# Side-chain swaps in a minibinder against a bacterial DUF4440 protein

The target is a bacterial DUF4440 domain-containing protein.

Target sequence: MTRVTVAALSLVLGTALLAHAQESGLESTIARFAASWNRGDAGTIASFVASAGVSLELDDGPAGPLGSRQAAAALRRMFEGHETVSVRPGTVRIVGGAPQRAYGQLDWRVRARGTTVTERRTVFIALVREPAGWRITHIRLLR

Starting binder sequence: SEEAAALARIKALLKDLADRLENRAFNAPYYYYNDDDDDDDEDGEEAYQEYLQRLFDALDVVYDLIVFVDALIEAAQ

Computed backbone of the complex, before any changes:
Amino acid sequence: MTRVTVAALSLVLGTALLAHAQESGLESTIARFAASWNRGDAGTIASFVASAGVSLELDDGPAGPLGSRQAAAALRRMFEGHETVSVRPGTVRIVGGAPQRAYGQLDWRVRARGTTVTERRTVFIALVREPAGWRITHIRLLR
Amino acid sequence: SEEAAALARIKALLKDLADRLENRAFNAPYYYYNDDDDDDDEDGEEAYQEYLQRLFDALDVVYDLIVFVDALIEAAQ
Repeated sequence: MTRVTVAALSLVLGTALLAHAQESGLESTIARFAASWNRGDAGTIASFVASAGVSLELDDGPAGPLGSRQAAAALRRMFEGHETVSVRPGTVRIVGGAPQRAYGQLDWRVRARGTTVTERRTVFIALVREPAGWRITHIRLLR
Repeated sequence: SEEAAALARIKALLKDLADRLENRAFNAPYYYYNDDDDDDDEDGEEAYQEYLQRLFDALDVVYDLIVFVDALIEAAQ
């Protein structure tokens, strides 16, 4: 009885530690993505692209799936016309599956260069868990 | 096996459903709810987020079912 109870608790604890590690890695990835977006650092953002590529839905229309180099070029074009005021992580949700998937949103406060009008945009992202960590499969700018 | 083939067809249907739910999440009418000058912006954002969470709840179930079906396919080999 006591030995079976200890074994069951050990299995439950091991499972909880793995789930926590996955959630922590996702939060870290979202924070790094948000910081890179805040800087307009297209190259660093592109380093989060999934091995199968990323689909982009920016103001110039849908593209993809794109590799890291093409994604960086597209994001660089987008950032050239805009000045970021702030980026805040928003909703984050992990869903099941193998590989696991997640969805996140960023609150992007931004203005067109040469103006003082600040807009709020939502950056909607989808991610997949790869062996090296969480990677981005989709980026969509909402209005 | 015949069993594994039937389960593979079920998995394909579940993957299609997951794709449709994901597309609904990405295509949800976000802009309808976020007019800066409207008192309804708070209620609209809340409604959008509730709708989005229901889609994620459904996706979670569908992806869990896919994992389960994969386990059944493996067992049928």

All structures and changes in binding described here are predicted, not measured.

## The flanks of the interface

Could you say whether A25W/Y30V/V67D is a favourable change to the starting binder?

Result: No, it is predicted to be strongly unfavourable. In binder helix 1, Ala25 grazes target Phe124, while Tyr30 hydrogen-bonds to target Thr122 and lies against Leu142 and Arg143. In helix 2, Val67 touches target Gly97. The variant cannot be placed reliably on the target, and no swap can be singled out. The starting design remains the parent sequence, from which variants are made.

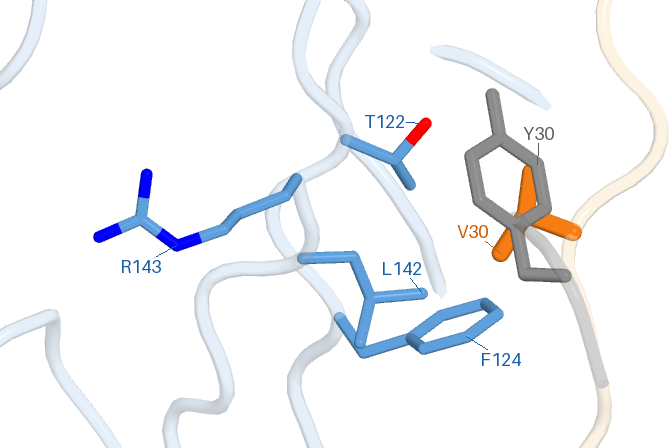
Y30V near target Thr122, Leu142 and Arg143, with the old side chain gray, the new one orange and target residues blue. Each close-up shows one of several predicted models, with close polar atoms joined by dashes; the description keeps to bonds found in a majority of the models.

Would Y63A be a step backward for this binder?

Result: Yes, predicted binding worsens. Tyr63, in binder helix 2, covers target Val95, Gly96, Gly97 and Arg101 and hydrogen-bonds to that arginine. Alanine reaches only Gly96, and binder Leu59 replaces Asp60 against target Val95. A methyl group probably leaves too much of this patch uncovered, so Tyr63 stays.

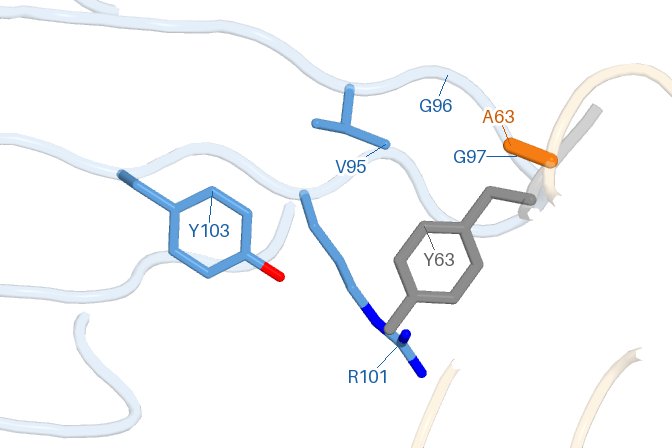
Y63A beside target Val95, Gly96, Gly97 and Arg101.

Assume F26M/Q53R/V67Y is introduced. Is binding predicted to drop?

Result: Yes, sharply, and the swaps are discarded. Phe26, in binder helix 1, rests on target Phe124, Ala126, His138 and Arg140. In helix 2, Gln53 hydrogen-bonds to target Arg93 and Val67 meets target Gly97. No dependable complex emerges. Losing the ring or putting a positive charge beside Arg93 could each contribute.

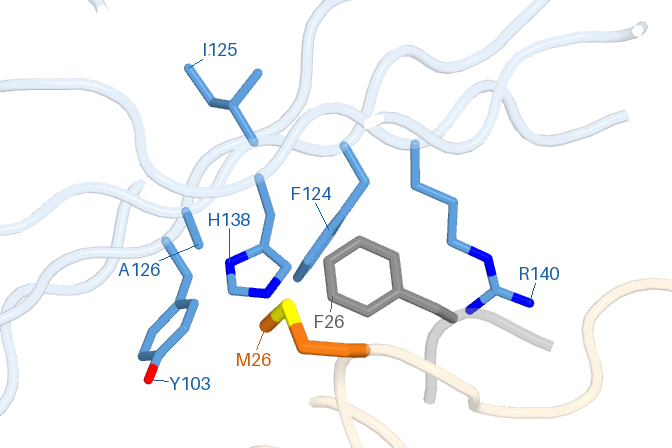
F26M among target Phe124, Ala126, His138 and Arg140.

What impact does Y30D have on predicted binding strength?

Result: It decreases greatly. Binder position 30 gives up target Thr122, Leu142 and Arg143 for a salt bridge to Arg140, and the binder shifts. The new charge pair apparently cannot replace the broad contact of a ring. The parent sequence keeps Tyr30.

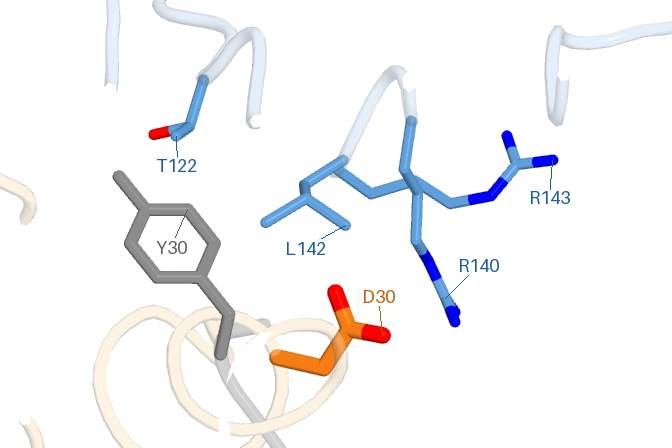
Y30D with target Thr122, Arg140, Leu142 and Arg143.

## The target's strands and adjoining loops

Is N27A/Q49E/F56S likely to be harmful to binding?

Result: Yes, it is predicted to be very harmful. In the parent sequence, Asn27 hydrogen-bonds to target Arg140, and Gln49 to target Thr91 and Gln105. Phe56, in binder helix 2, sits against target Arg93, Tyr103 and Phe124. Small, polar serine seems a poor match for that largely aromatic patch, but the variant has no trustworthy bound structure and all three swaps may contribute. None is kept.

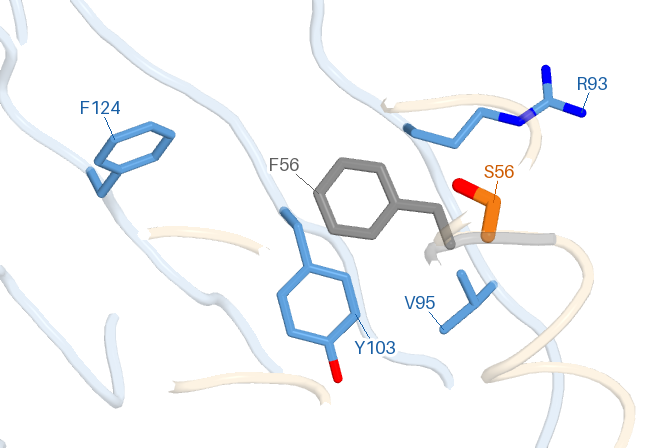
F56S facing target Arg93, Val95, Tyr103 and Phe124.

Does P29H leave binding unchanged?

Result: No, predicted binding goes up greatly. Pro29, in binder helix 1, has no lasting target contact, whereas histidine rests on target Leu142. Binder Val67 also gains target Ala98, although Phe26 loses its backbone hydrogen bond to target Arg140 and Tyr63 leaves target Gly97. Covering the hydrophobic leucine plausibly helps, as might removing a proline from a helix. This variant becomes the parent sequence.

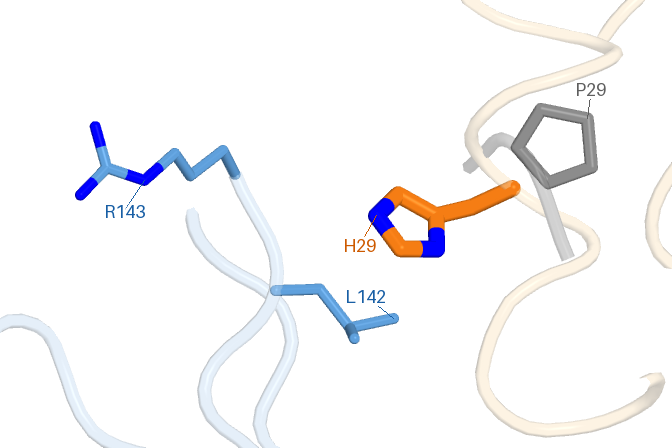
P29H next to target Leu142 and Arg143.

Is F26Q/Y30F/Y48W a favourable change for binding the target?

Result: No, the prediction is highly unfavourable. In the new parent sequence, Phe26 contacts target Phe124, His138 and Arg140, Tyr30 no longer has a steady partner, and Tyr48 in helix 2 hydrogen-bonds to target Gln105. The variant finds no convincing placement, perhaps because it lacks the Phe26 ring or the Tyr48 hydroxyl. It is set aside.

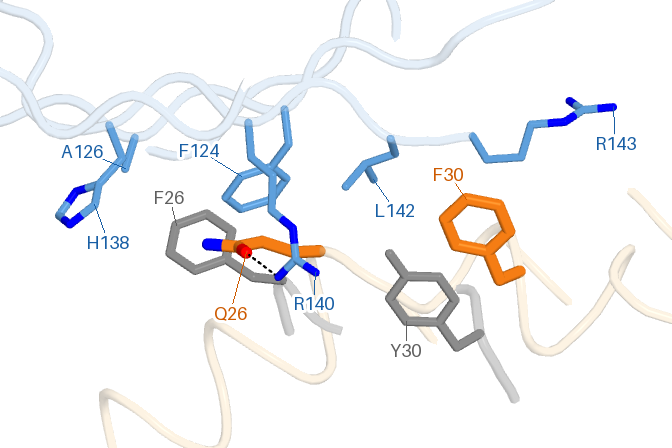
F26Q/Y30F near target Phe124, His138, Arg140 and Leu142.

Would N23E/N34P/D64N be a step backward?

Result: No, it is a predicted step forward. In binder helix 1, Glu23 forms a salt bridge with target Arg140, where Asn23 has no regular contact. In helix 2, Asp64 only brushes target Gly96 and Gly97, while Asn64 hydrogen-bonds to the Gly97 backbone. Binder loop position 34 stays unengaged, and Asp60 loses its salt bridge to target Arg93. Either new interaction could explain the gain, as could a stiffer loop. All three swaps join the parent sequence.

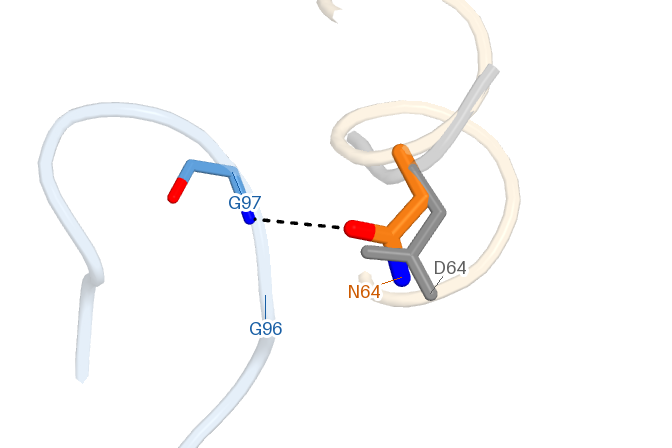
D64N beside target Gly96 and Gly97.

Assume H29P is now introduced. Is binding predicted to drop?

Result: Yes, steeply. Restoring proline to the binder removes the contact with target Leu142 and supplies no replacement. Histidine's advantage over proline therefore holds with Glu23, Pro34 and Asn64 present, and His29 stays.

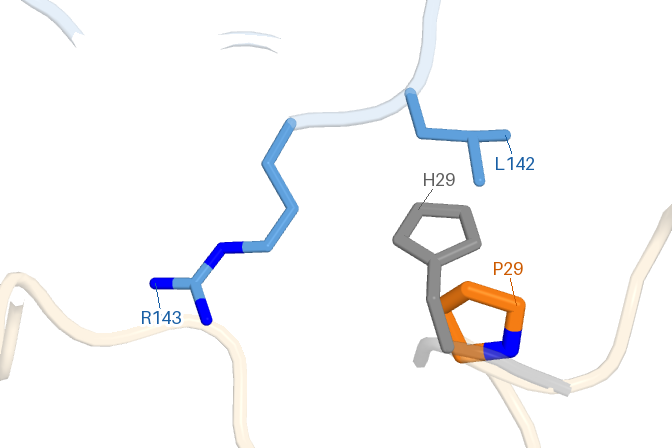
H29P next to target Leu142 and Arg143.

## Around target Tyr103 and Phe124

How does E22M/Q49M/Y63F affect predicted binding strength?

Result: It decreases greatly. Glu22, in binder helix 1, lies against target Tyr103 and hydrogen-bonds to it. Binder Gln49 bonds to target Thr91 and Gln105, and Tyr63 leans on target Val95 and Arg101. Each swap removes a polar group, so lost hydrogen bonds are a reasonable guess, but the modelled complex is too uncertain to check. The parent sequence stands.

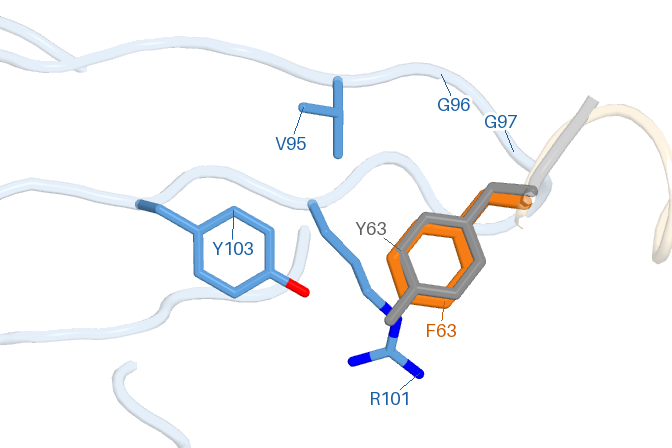
Y63F with target Val95, Gly96, Gly97 and Arg101.

Is E22G/A25M/F56W likely to harm binding?

Result: Yes, severe harm is predicted, and the variant is dropped. Glycine removes the binder side chain that bonds to target Tyr103 and may loosen helix 1. The other swaps add bulk at binder Ala25, which skims target Phe124, and at Phe56, already seated on target Arg93, Tyr103 and Phe124. Crowding is possible, though there is no reliable structure to show it.

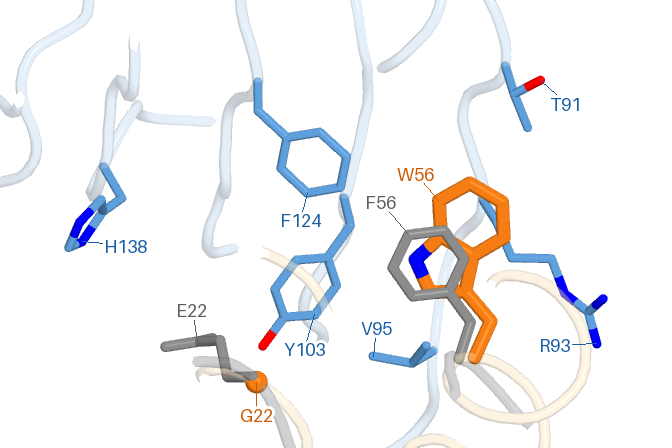
F56W/E22G around target Arg93, Tyr103, Phe124 and His138.

Does F26E/L59F/N64H leave binding unchanged?

Result: No, predicted binding goes far down. The swaps replace the binder's Phe26 ring with a charge beside target Phe124, enlarge Leu59 where helix 2 meets target Tyr103, and remove the Asn64 amide that bonds to target Gly97. The variant settles into no clear position, so their separate effects are unknown. None is carried forward.

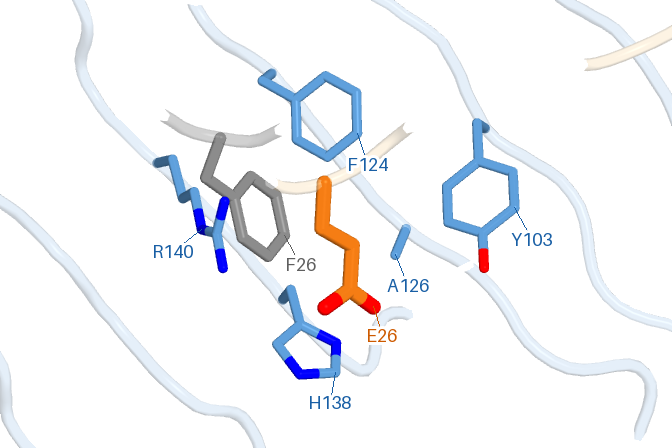
F26E among target Tyr103, Phe124, His138 and Arg140.

Could you say whether E22A/F26Y/E45N favours binding?

Result: No, it is computed to be very unfavourable. Binder Ala22 scarcely reaches target Tyr103 and loses glutamate's hydrogen bond. Tyr26 keeps target Phe124 and Arg140 but loses His138, while position 45 in helix 2 has no steady contact either way. Binder His29 gains a hydrogen bond to the backbone of target Arg143, but the losses seem to outweigh it. The parent sequence is retained.

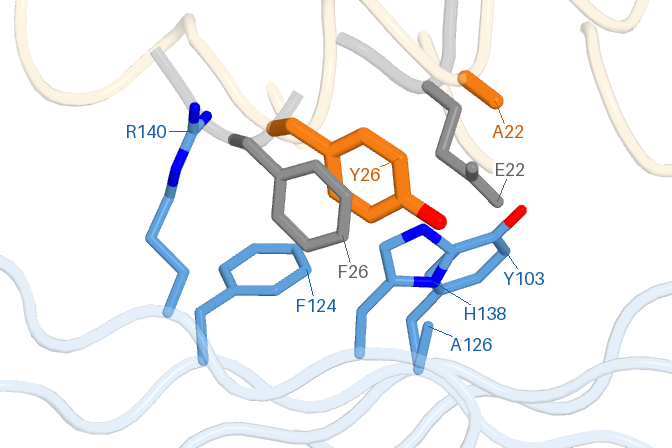
F26Y/E22A near target Tyr103, Phe124, His138 and Arg140.

Would E22Q/Y48I/N64R set this binder back?

Result: Yes, predicted binding worsens, so the swaps are not kept. Binder Gln22 preserves the interactions with target Tyr103 and adds a hydrogen bond to target His138. However, Ile48 loses the bond to target Gln105, Arg64 trades the bond to target Gly97 for contact with Gly96, and binder His29 leaves target Leu142. These losses may mask a harmless swap at position 22.

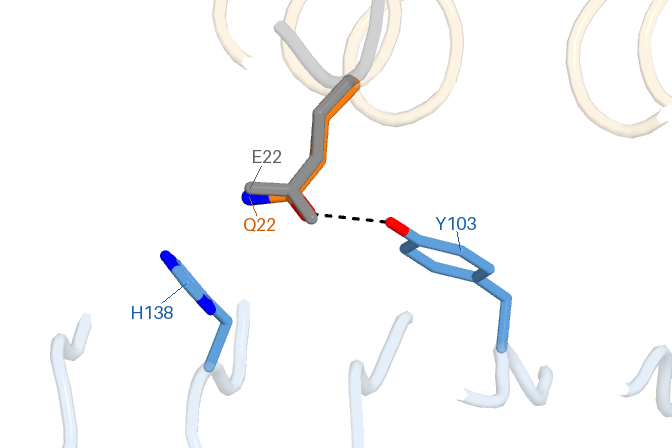
E22Q beside target Tyr103 and His138.

Assume F26D is introduced alone. Is binding predicted to drop?

Result: Yes, by a wide margin. The binder loses the ring that lies on target Phe124, His138 and Arg140, and no credible bound arrangement remains. Although aspartate could in principle pair with arginine, this site appears to need a large nonpolar surface more than a negative charge. Phe26 stays.

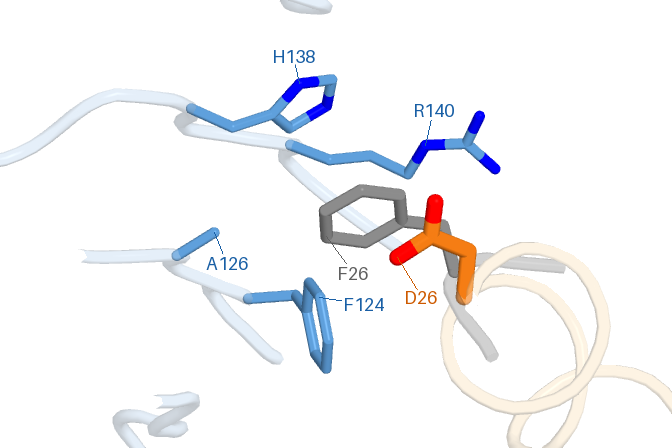
F26D facing target Phe124, Ala126, His138 and Arg140.

## The target's arginines and nearby nonpolar patches

What is the impact of H29Y/D36E/Q53E on predicted binding strength?

Result: It decreases. Binder Tyr29 keeps histidine's contact with target Leu142, and also touches Arg143 and hydrogen-bonds to its backbone. Binder loop position 36, previously unengaged, forms a salt bridge with that arginine. Glu53 turns a hydrogen bond with target Arg93 into a salt bridge, and binder Asn27 gains a bond to target Arg140. These added contacts do not explain the decline. The variant is passed over.

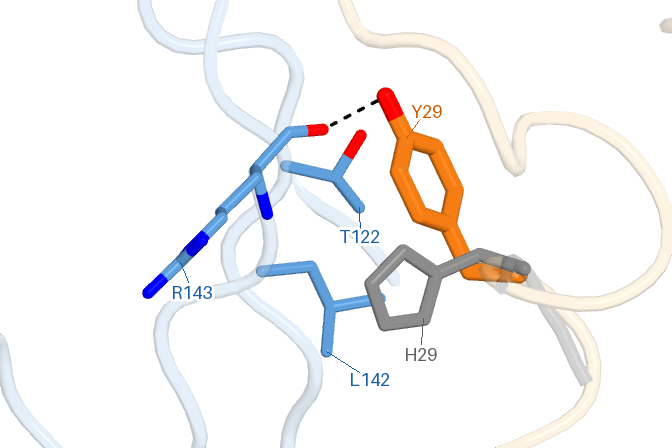
H29Y with target Thr122, Leu142 and Arg143.

Is L52M likely to be harmful to binding?

Result: Yes, it is predicted to be very harmful. At this position in binder helix 2, leucine and methionine both rest on target Phe124, so the contacts offer no explanation. Branched leucine may simply fit better than the more flexible methionine. Leu52 stays.

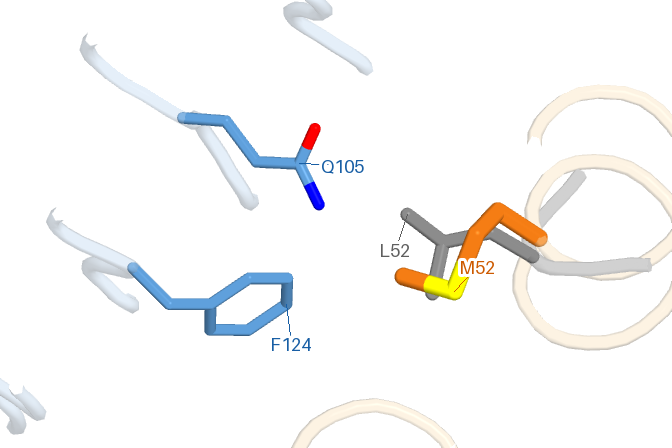
L52M beside target Gln105 and Phe124.

## The whole interface

The best design carries N23E/P29H/N34P/D64N. It is predicted to bind far better than the starting design, and its interface is modelled with confidence.

Final binder sequence: SEEAAALARIKALLKDLADRLEERAFNAHYYYYPDDDDDDDEDGEEAYQEYLQRLFDALDVVYNLIVFVDALIEAAQ

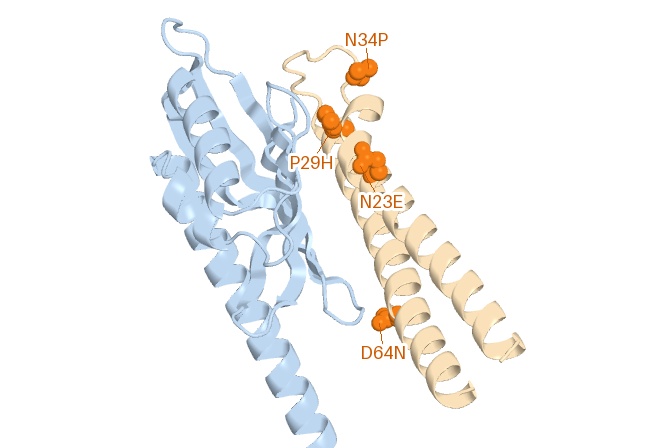
The final complex, with the target pale blue, the binder pale orange and the side chains that differ from the start as orange spheres.

The predictions favour a binder that covers the target's strands with nonpolar side chains: Phe26, Leu52 and Phe56 around target Phe124, with Phe56 and Leu59 on target Tyr103. They also favour histidine at binder position 29 against target Leu142, and tyrosine at 63 over target Val95 and Arg101. Single swaps support the choices at 26, 29, 52 and 63, while the case for 56 and 59 rests on contacts and combined swaps.

Around this core, the favoured design supplies polar partners: Glu22 for target Tyr103, Glu23 for target Arg140, Tyr48 and Gln49 for target Gln105, Gln53 and Asp57 for target Arg93, and Asp60 and Asn64 for the backbone of target Gly96 and Gly97. None of these is tested alone.

In the binder, the predictions argue against aspartate at 26, proline at 29, methionine at 52, alanine at 63 and, at least in the starting design, aspartate at 30. Extra salt bridges do not ensure better predicted binding, and the design that fares best adds its polar contacts while leaving the aromatic and leucine core in place.